We start from a nanobody of 121 residues, modelled against a helical face of coenzyme PQQ synthesis protein D (PqqD) from Actinomycetes.

Starting design: EVKLVESGGGLVQPGGSLRLSCAASGRTLSDLIMGWYRQTPGKQRDLVAGISSRDYTLYGDSVKGRFTISRDNTKNTVYLQMNSLKPEDTAVYYCAAIGFVDDSNDFITYWGQGTQVTVSS

Target: MLQLRDGVQRVTTAGSALLFDTRSGGYFTLNPTAATVLDTLAETGDPGSAAARLAATYGIDAARATADVTALTIRMTELHLVEDR

Predicted structure:
């Protein structure tokens, strides 16, 4: 299951959101598709379910949704914002 | 503007191994996220493995421990080493290159034409 690392906060301001690492000051803007991916991976741990939810919710092409899940997961992990538990 | 060509697919027995290659042209791979995906008829394209520009890797659950993704930036090529192949691994395998569009967290994705992998006794 994908979870926020210790010291990382989800911050919401004026209808937008970001992940903020209180240790490094690093951040990642959490647009609606990124939020959906994060939430679905935290719930299910399944990239396929995240891609299906993106496609269903936002009308994104299924192949593109699959690629977007990959990119978002790798980016958040590289930035040390999330970890697989 | 990125062209991807997969190779290395074919017929293999259960328990066997294959190595897929994806050669890129038009742009270097060094700043791209690369991935391998697979698709069976009538189903969605599923993540098999992804690798970041900094060599962070991500694997689909069904292939963890059996498949390894790697890249060689000097050859502008990404590889998928597939070991302990099972009939369930039978699919068309697609290479993908994923690039960022500036600072917006938007992505552009380029796909290869696919290479068939068939695992059958």
């Amino acid at each position: 299951m994908l979870q926020l690392r210790d010291g990382v906060q989800r911050v919401t301001t004026a209808g937008s959101a970001l992940l903020f690492d209180t240790r490094s000051g690093g951040y990642f803007t959490l647009n609606p598709t990124a939020a959906t991916v994060l939430d679905t991976l935290a719930e299910t741990g399944d990239p396929g379910s995240a891609a299906a939810r993106l496609a269903a919710t936002y009308g994104i092409d299924a192949a593109r949704a699959t690629a977007d899940v990959t990119a978002l997961t790798i980016r958040m992990t590289e930035l040390h914002l999330v970890e697989d538990r | 503007e990125v062209k991807l060509v997969e190779s290395g697919g074919g017929l293999v027995q259960p328990g066997g191994s294959l190595r897929l290659s994806c050669a890129a042209s038009g742009r270097t791979l060094s700043d791209l996220i690369m991935g391998w995906y697979r698709q069976t008829p009538g189903k969605q394209r599923d993540l098999v493995a992804g690798i970041s520009s900094r060599d962070y890797t991500l694997y689909g659950d069904s292939v963890k421990g059996r498949f390894t993704i790697s890249r060689d930036n000097t050859k502008n090529t990404v590889y998928l080493q597939m070991n302990s192949l099972k009939p369930e691994d039978t699919a068309v395998y697609y290479c993908a290159a994923i690039g960022f569009v500036d600072d917006s967290n938007d992505f552009i994705t380029y796909w290869g034409q696919g290479t068939q992998v068939t695992v059958s006794s």

Numbering is sequential along each chain, with no antibody scheme. The binder's framework residues Y37, L47 and W111 meet target T66, T70 and A63, respectively. Farther along, CDR1 touches target A71 and I74, while CDR2 gathers around target E78. CDR3 covers the helical face from target A67 to R75 and reaches a strand at target F28 and T29. Every structure and outcome here is computed, and none is measured. Each trial edits the incumbent, the best design so far.

Problem 1. Binder F107, in CDR3, rests against target A71 and L72. Would the F107Y variant bind more weakly than the incumbent, or more strongly?

Solution. More weakly, the prediction says. No reliable pose emerges, but the added hydroxyl may be costly to bury against these nonpolar side chains.

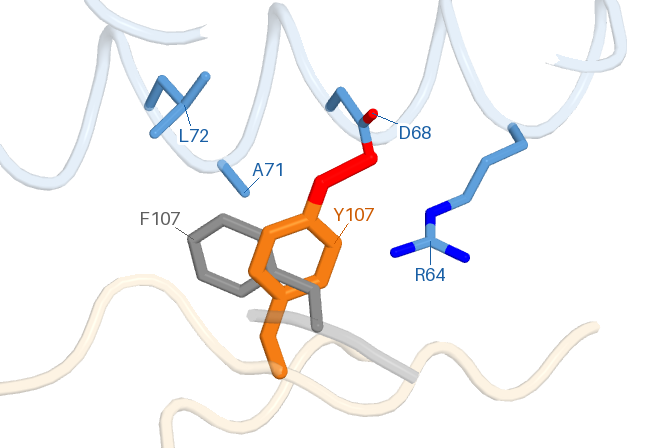
F107Y, with the old side chain gray, the new one orange, and target R64, D68, A71 and L72 blue. The close-ups each come from a single predicted structure, whose polar contacts are dashed; only those that persist from model to model count as bonds in the text.

Problem 2. Binder S52, in CDR2, touches target E78 and hydrogen bonds to it. Does S52H favour binding or disfavour it?

Solution. It disfavours predicted binding, and the binder's placement becomes uncertain. Histidine can also donate a hydrogen bond, but its ring may not fit where a small hydroxyl does.

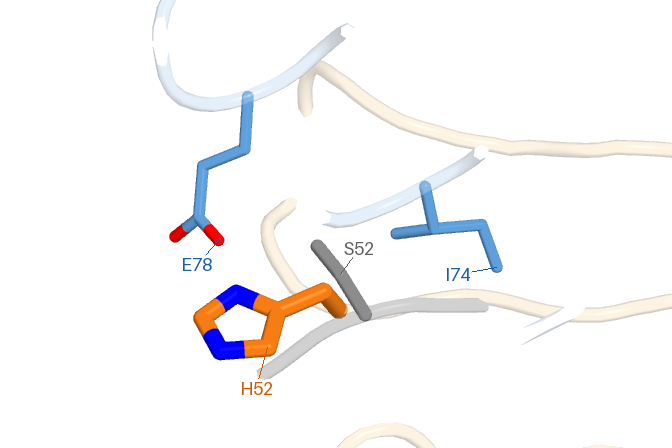
S52H beside target I74 and E78.

Problem 3. Binder Y56, also in CDR2, lies against target T77 and E78. Can you tell me if Y56R compromises binding?

Solution. Yes, modelled binding is compromised. Arginine beside glutamate suggests a salt bridge, yet no dependable pose supports one. Opposite charges presumably help only when geometry lets them meet.

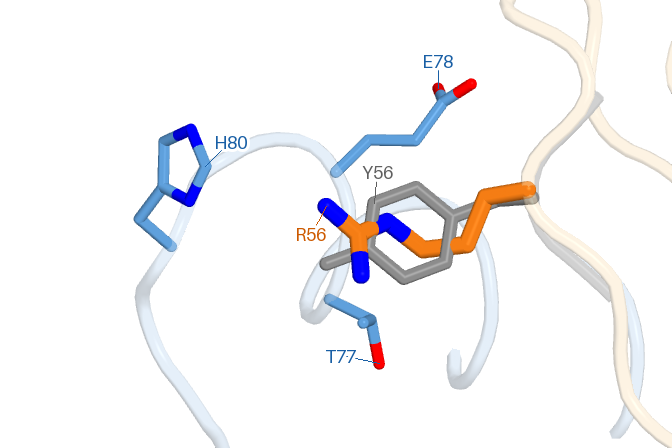
Y56R with target T77, E78 and H80.

Problem 4. Binder I33, in CDR1, touches target A71 and I74. Is the I33W variant a stronger or weaker binder than the incumbent?

Solution. Weaker, as computed. The complex is poorly defined, perhaps because the broad indole ring crowds the helix.

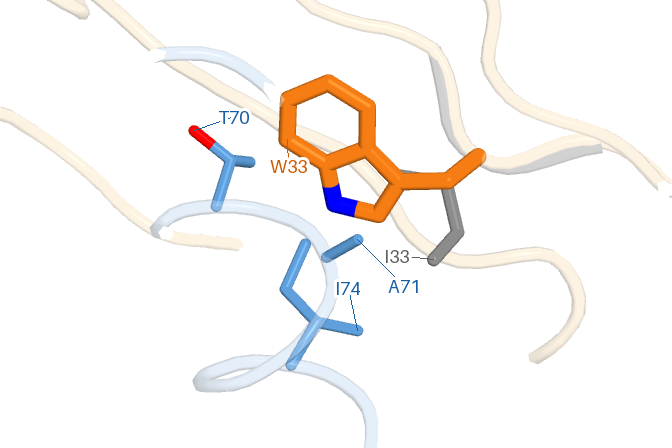
I33W laid onto the earlier pose, near target T70, A71 and I74.

Problem 5. Binder I33 meets target A71 and I74, binder S52 bonds to target E78, and binder F107 covers target A71 and L72. Before I33L/S52F/F107M goes on an order sheet, does it hurt binding?

Solution. Yes, predicted binding suffers, with no clear pose to inspect. Phenylalanine cannot supply serine's hydrogen bond, though any of the three edits could be responsible.

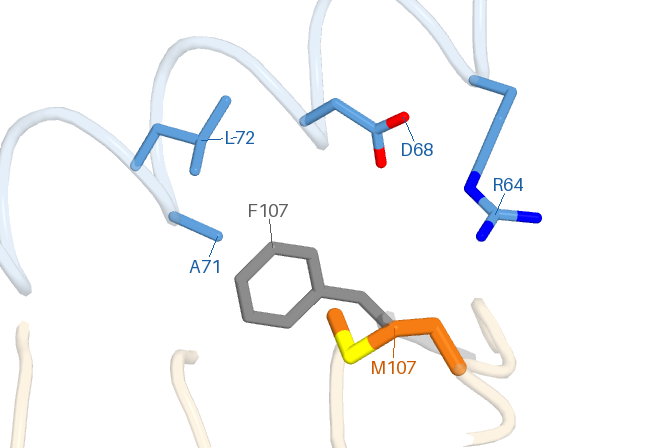
F107M overlaid on the earlier pose, with target R64, D68, A71 and L72.

Problem 6. Binder N105 touches target F28 and hydrogen bonds to the backbone of target T29. Binder T109 meets target A67, and binder I33 meets target A71 and I74. Does the nanobody bind better with I33M/N105Y/T109M?

Solution. No, it is expected to bind worse. Its placement is unresolved, so losing asparagine's bond to the strand is only one possible cause.

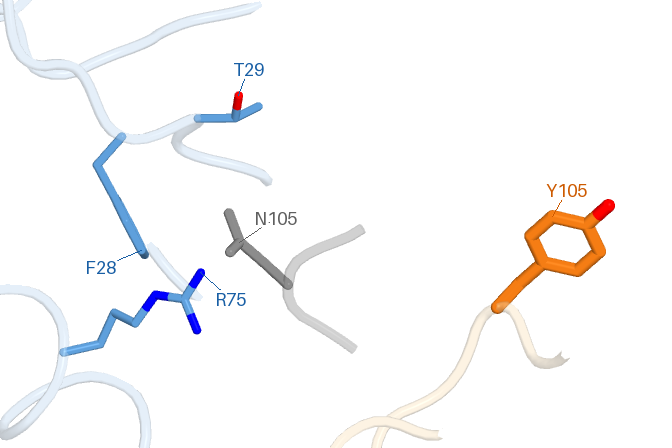
N105Y superposed on the earlier pose, with target F28, T29 and R75.

Problem 7. Binder F107 still leans on target A71 and L72. Would the F107I variant bind more weakly than the incumbent, or more strongly?

Solution. Far more strongly, by prediction, and it becomes the incumbent. Binder I107 contacts target D68 and L72. Binder I98 now reaches target A71, and binder F100 gains target A71 and L72. A compact, branched side chain apparently lets its neighbours settle against the helix, which phenylalanine or tyrosine may prevent.

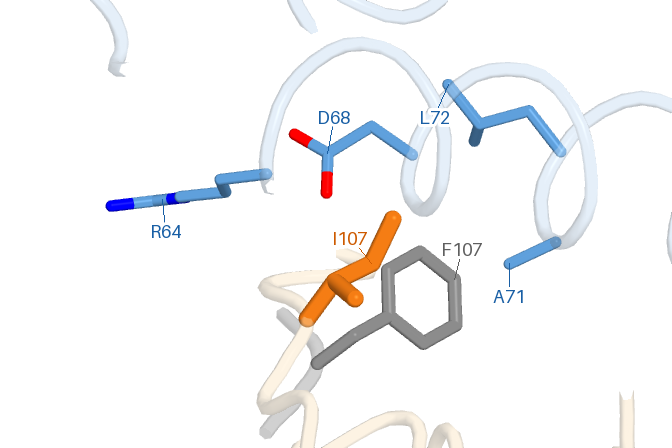
F107I among target R64, D68, A71 and L72.

Problem 8. Binder S52 bonds to target E78, binder F100 covers target A71, L72 and R75, and binder D106 grazes target N31. Does S52Y/F100M/D106T favour binding or disfavour it?

Solution. It strongly disfavours computed binding, leaving no trustworthy pose. Another ring at binder position 52 fits the crowding idea, but the edits cannot be separated.

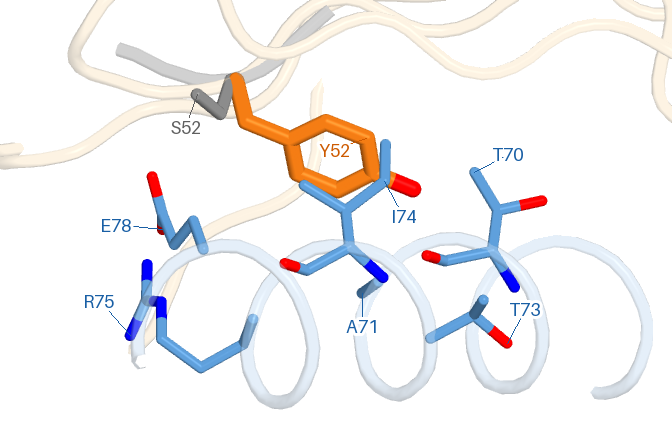
S52Y laid onto the earlier pose, near target T73, I74, R75 and E78.

Problem 9. Binder D103 and N105 both hydrogen bond to target T29, the latter also touching target F28. Binder I33 sits against target A71 and I74. Can you tell me if I33T/D103A/N105Y compromises binding?

Solution. Yes, predicted binding is badly compromised. The new contacts are uncertain, but these edits may weaken nonpolar packing on the helix and bonding to the strand together.

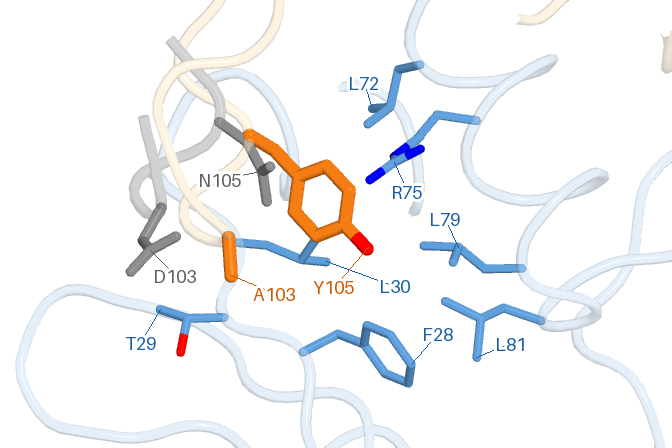
D103A/N105Y near target F28, T29, L72 and R75.

Problem 10. The ring of binder F100 spans target A71, L72 and R75. Is the F100L variant a stronger or weaker binder than the incumbent?

Solution. Far weaker, as modelled, and without a settled pose. Leucine remains hydrophobic, but in this version of the loop it may cover too little surface.

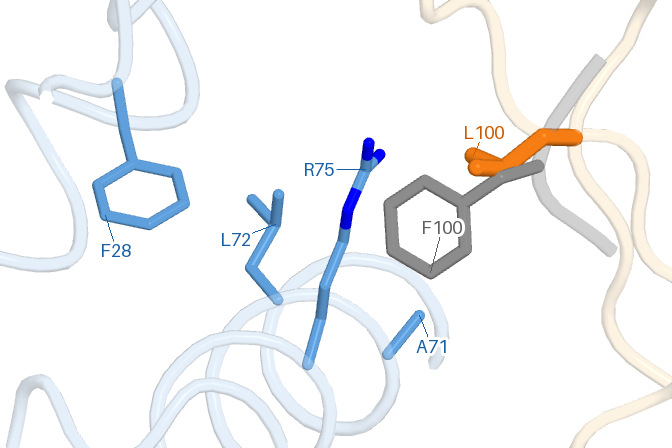
F100L with target F28, A71, L72 and R75.

Problem 11. Binder R54 touches target E78, the backbone of binder S104 bonds to target N31, and binder N105 holds target F28 and T29. Before anyone orders R54L/S104N/N105Y, does it hurt binding?

Solution. Yes, expected binding suffers greatly, and no convincing complex appears. N105Y again belongs to a losing set. Tyrosine may fit poorly by the strand, but no variant isolates it.

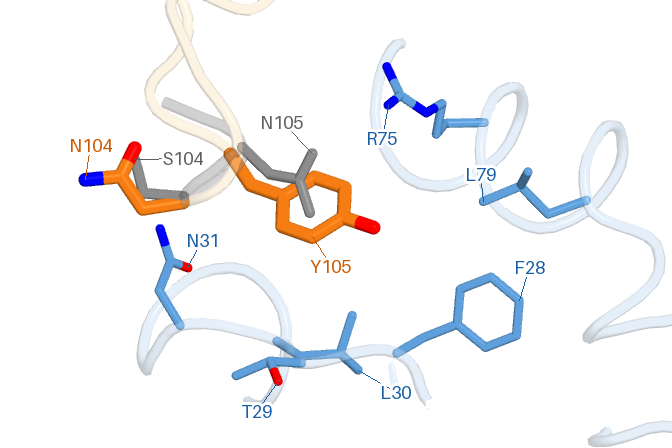
S104N/N105Y near target F28, T29, L30 and N31.

Problem 12. Binder G99 and D102 make no lasting target contact, while binder S104 bonds through its backbone to target N31. Does the nanobody bind better with G99D/D102E/S104T?

Solution. Yes, predicted binding improves, and all three edits join F107I in the incumbent. Binder T104 keeps the backbone bond, and binder D99 and E102 still lack steady partners. Binder I33 gains target R75, while binder Y37 loses its hydrogen bond to target T70. These contacts hardly explain the gain; replacing glycine and adding a branched threonine might steady the loop.

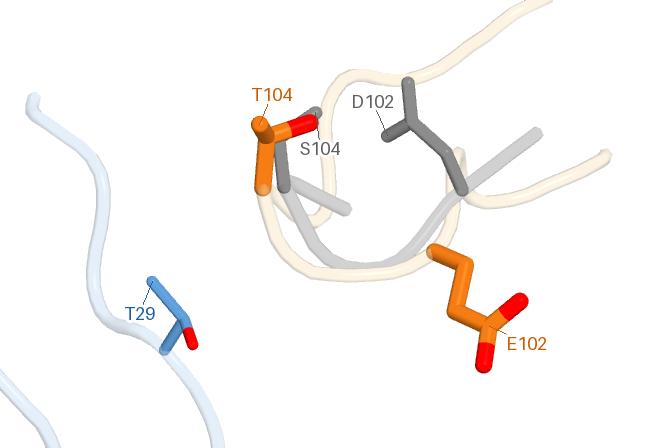
D102E/S104T with target T29.

Problem 13. Binder R54 now only brushes target E78, binder I98 covers target A67 and A71, and the backbone of binder D103 bonds to target T29. Would the R54I/I98P/D103K variant bind more weakly than the incumbent, or more strongly?

Solution. Far more weakly, by computation. Binder I54 touches target E78, binder S53 gains a hydrogen bond to it, and binder K103 keeps the backbone bond. However, binder P98 retains only target A71, and binder I107 loses a backbone bond to target R64. Proline may distort the base of CDR3, though the other edits could contribute.

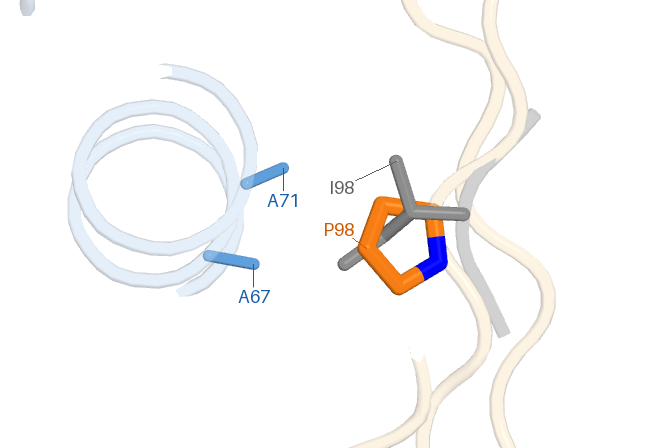
I98P beside target A67 and A71.

Problem 14. Binder Y56 currently lies against target I74 and T77. Does Y56T favour binding or disfavour it?

Solution. It disfavours modelled binding. Binder T56 keeps target I74 but loses T77, and binder I33 leaves target R75. Binder Y37 regains its bond to target T70, and binder L58 and T109 pick up target T73 and A67, respectively. In this setting, the lost packing seems to outweigh those gains.

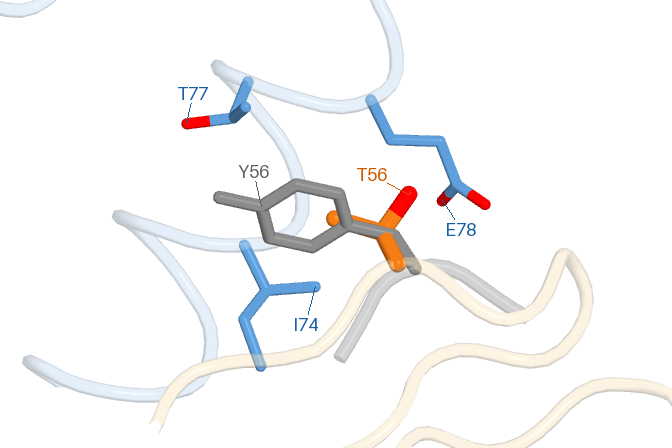
Y56T with target I74, T77 and E78.

Problem 15. Binder F100 still covers target A71, L72 and R75, but its loop now carries G99D/D102E/S104T. Can you tell me if F100L compromises binding here?

Solution. Yes, predicted binding is compromised, though less severely than before. Binder L100 keeps target A71 and R75, and binder I33 loses target R75. Binder Y37 gains packing and a hydrogen bond with target T70, and binder R54 meets target E78. Leucine's failure to reach target L72 may be a cost these gains cannot repay.

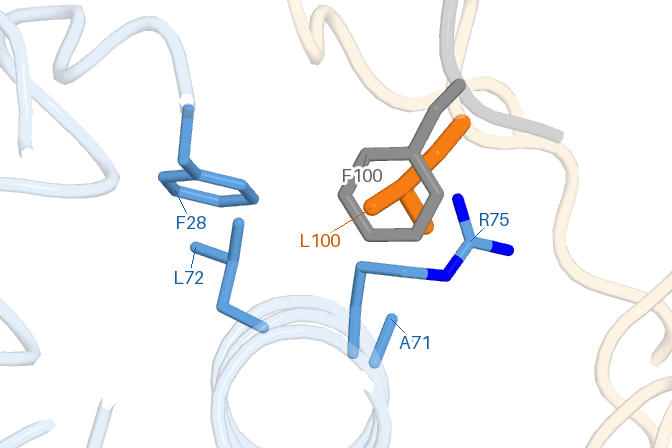
F100L beside target F28, A71, L72 and R75.

Problem 16. Binder Y56 touches target I74 and T77, binder F100 touches target A71, L72 and R75, and binder V101 has no stable target partner. Is the Y56T/F100L/V101D variant a stronger or weaker binder than the incumbent?

Solution. Stronger, as predicted, so all three edits are carried forward. Binder T56 touches target I74 and E78, hydrogen bonding to the latter. Binder L100 meets target A71 and R75, while binder D101 makes no steady contact. Binder Y37 bonds to target T70, and binder L58 packs there too. Binder R54 forms a salt bridge with target E78, as binder E102 does with target R75. Binder I33 gives up target I74 and R75, and binder R45 leaves target A63.

Two edits that each lose alone thus succeed together with V101D. Aspartate may reshape the loop, or the two smaller side chains may allow a shift that neither permits alone. No variant distinguishes these explanations.

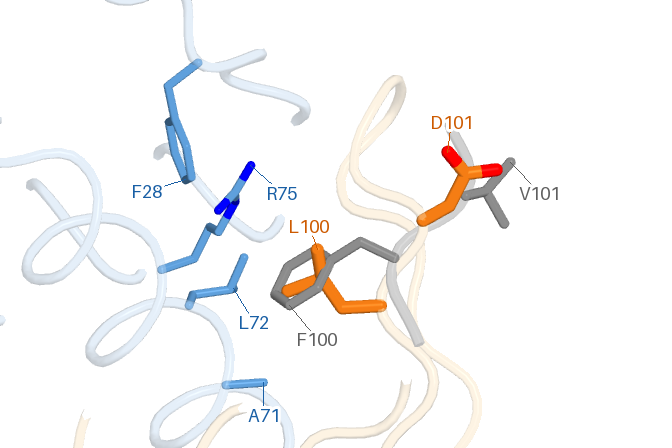
F100L/V101D with target F28, A71, L72 and R75.

Problem 17. Binder R54 pairs with target E78 but sits near the like charge of target R75. Binder E102 pairs with that R75, and the backbone of binder T104 bonds to target N31. Before R54H/E102Y/T104D goes on an order sheet, does it hurt binding?

Solution. Yes, computed binding suffers. Binder H54 touches and hydrogen bonds to target E78, binder Y102 rests on target R75, and binder D104 keeps the backbone bond. Both salt bridges vanish, as does the bond from binder T56 to target E78. Those losses probably outweigh any relief from repulsion.

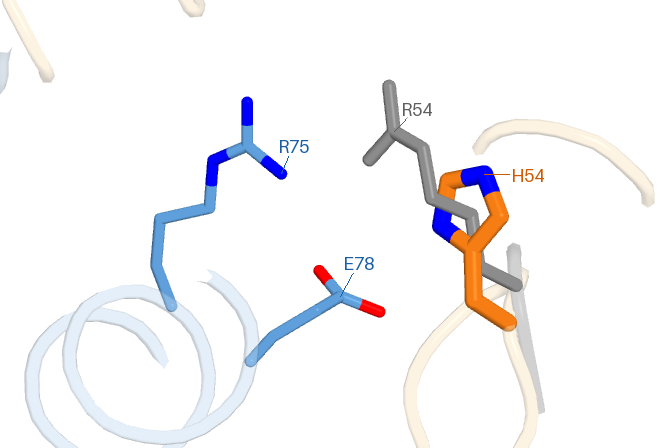
R54H beside target R75 and E78.

The best design overall comes from trial 16 and carries Y56T/G99D/F100L/V101D/D102E/S104T/F107I. It is predicted to bind far better than the start, with a confidently modelled interface.

Final design: EVKLVESGGGLVQPGGSLRLSCAASGRTLSDLIMGWYRQTPGKQRDLVAGISSRDTTLYGDSVKGRFTISRDNTKNTVYLQMNSLKPEDTAVYYCAAIDLDEDTNDIITYWGQGTQVTVSS

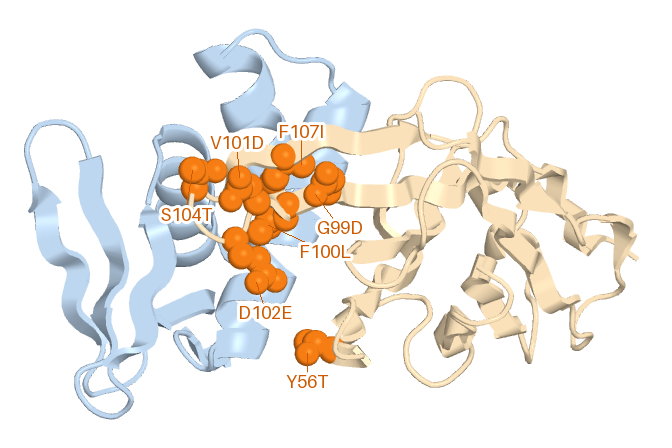
The whole final complex, with the target pale blue, the binder pale orange, and side chains that differ from the start as orange spheres.

So what does PqqD want from a binder? Along its helical face, the predictions favour aliphatic side chains at binder positions 33, 98 and 107, with isoleucine at 107 the clearest single gain. Binder Y37, L47, L58 and W111 extend that packing, though no trial tests them. Binder position 100 suits a hydrophobic residue, with leucine favoured over phenylalanine only alongside Y56T/V101D.

Around target E78 and R75, the predictions favour small hydroxyl groups at binder S52 and T56, the latter only in that same combination, and complementary charges at binder R54 and E102. At target T29 and N31, they favour keeping the backbone bonds of binder positions 103 to 105, along with the amide of binder N105.

They argue against aromatic bulk at binder positions 33, 52 and 107, and against arginine at 56. Proline at 98, tyrosine at 105 and removal of the salt bridges also look best avoided, although that evidence comes only from combined edits.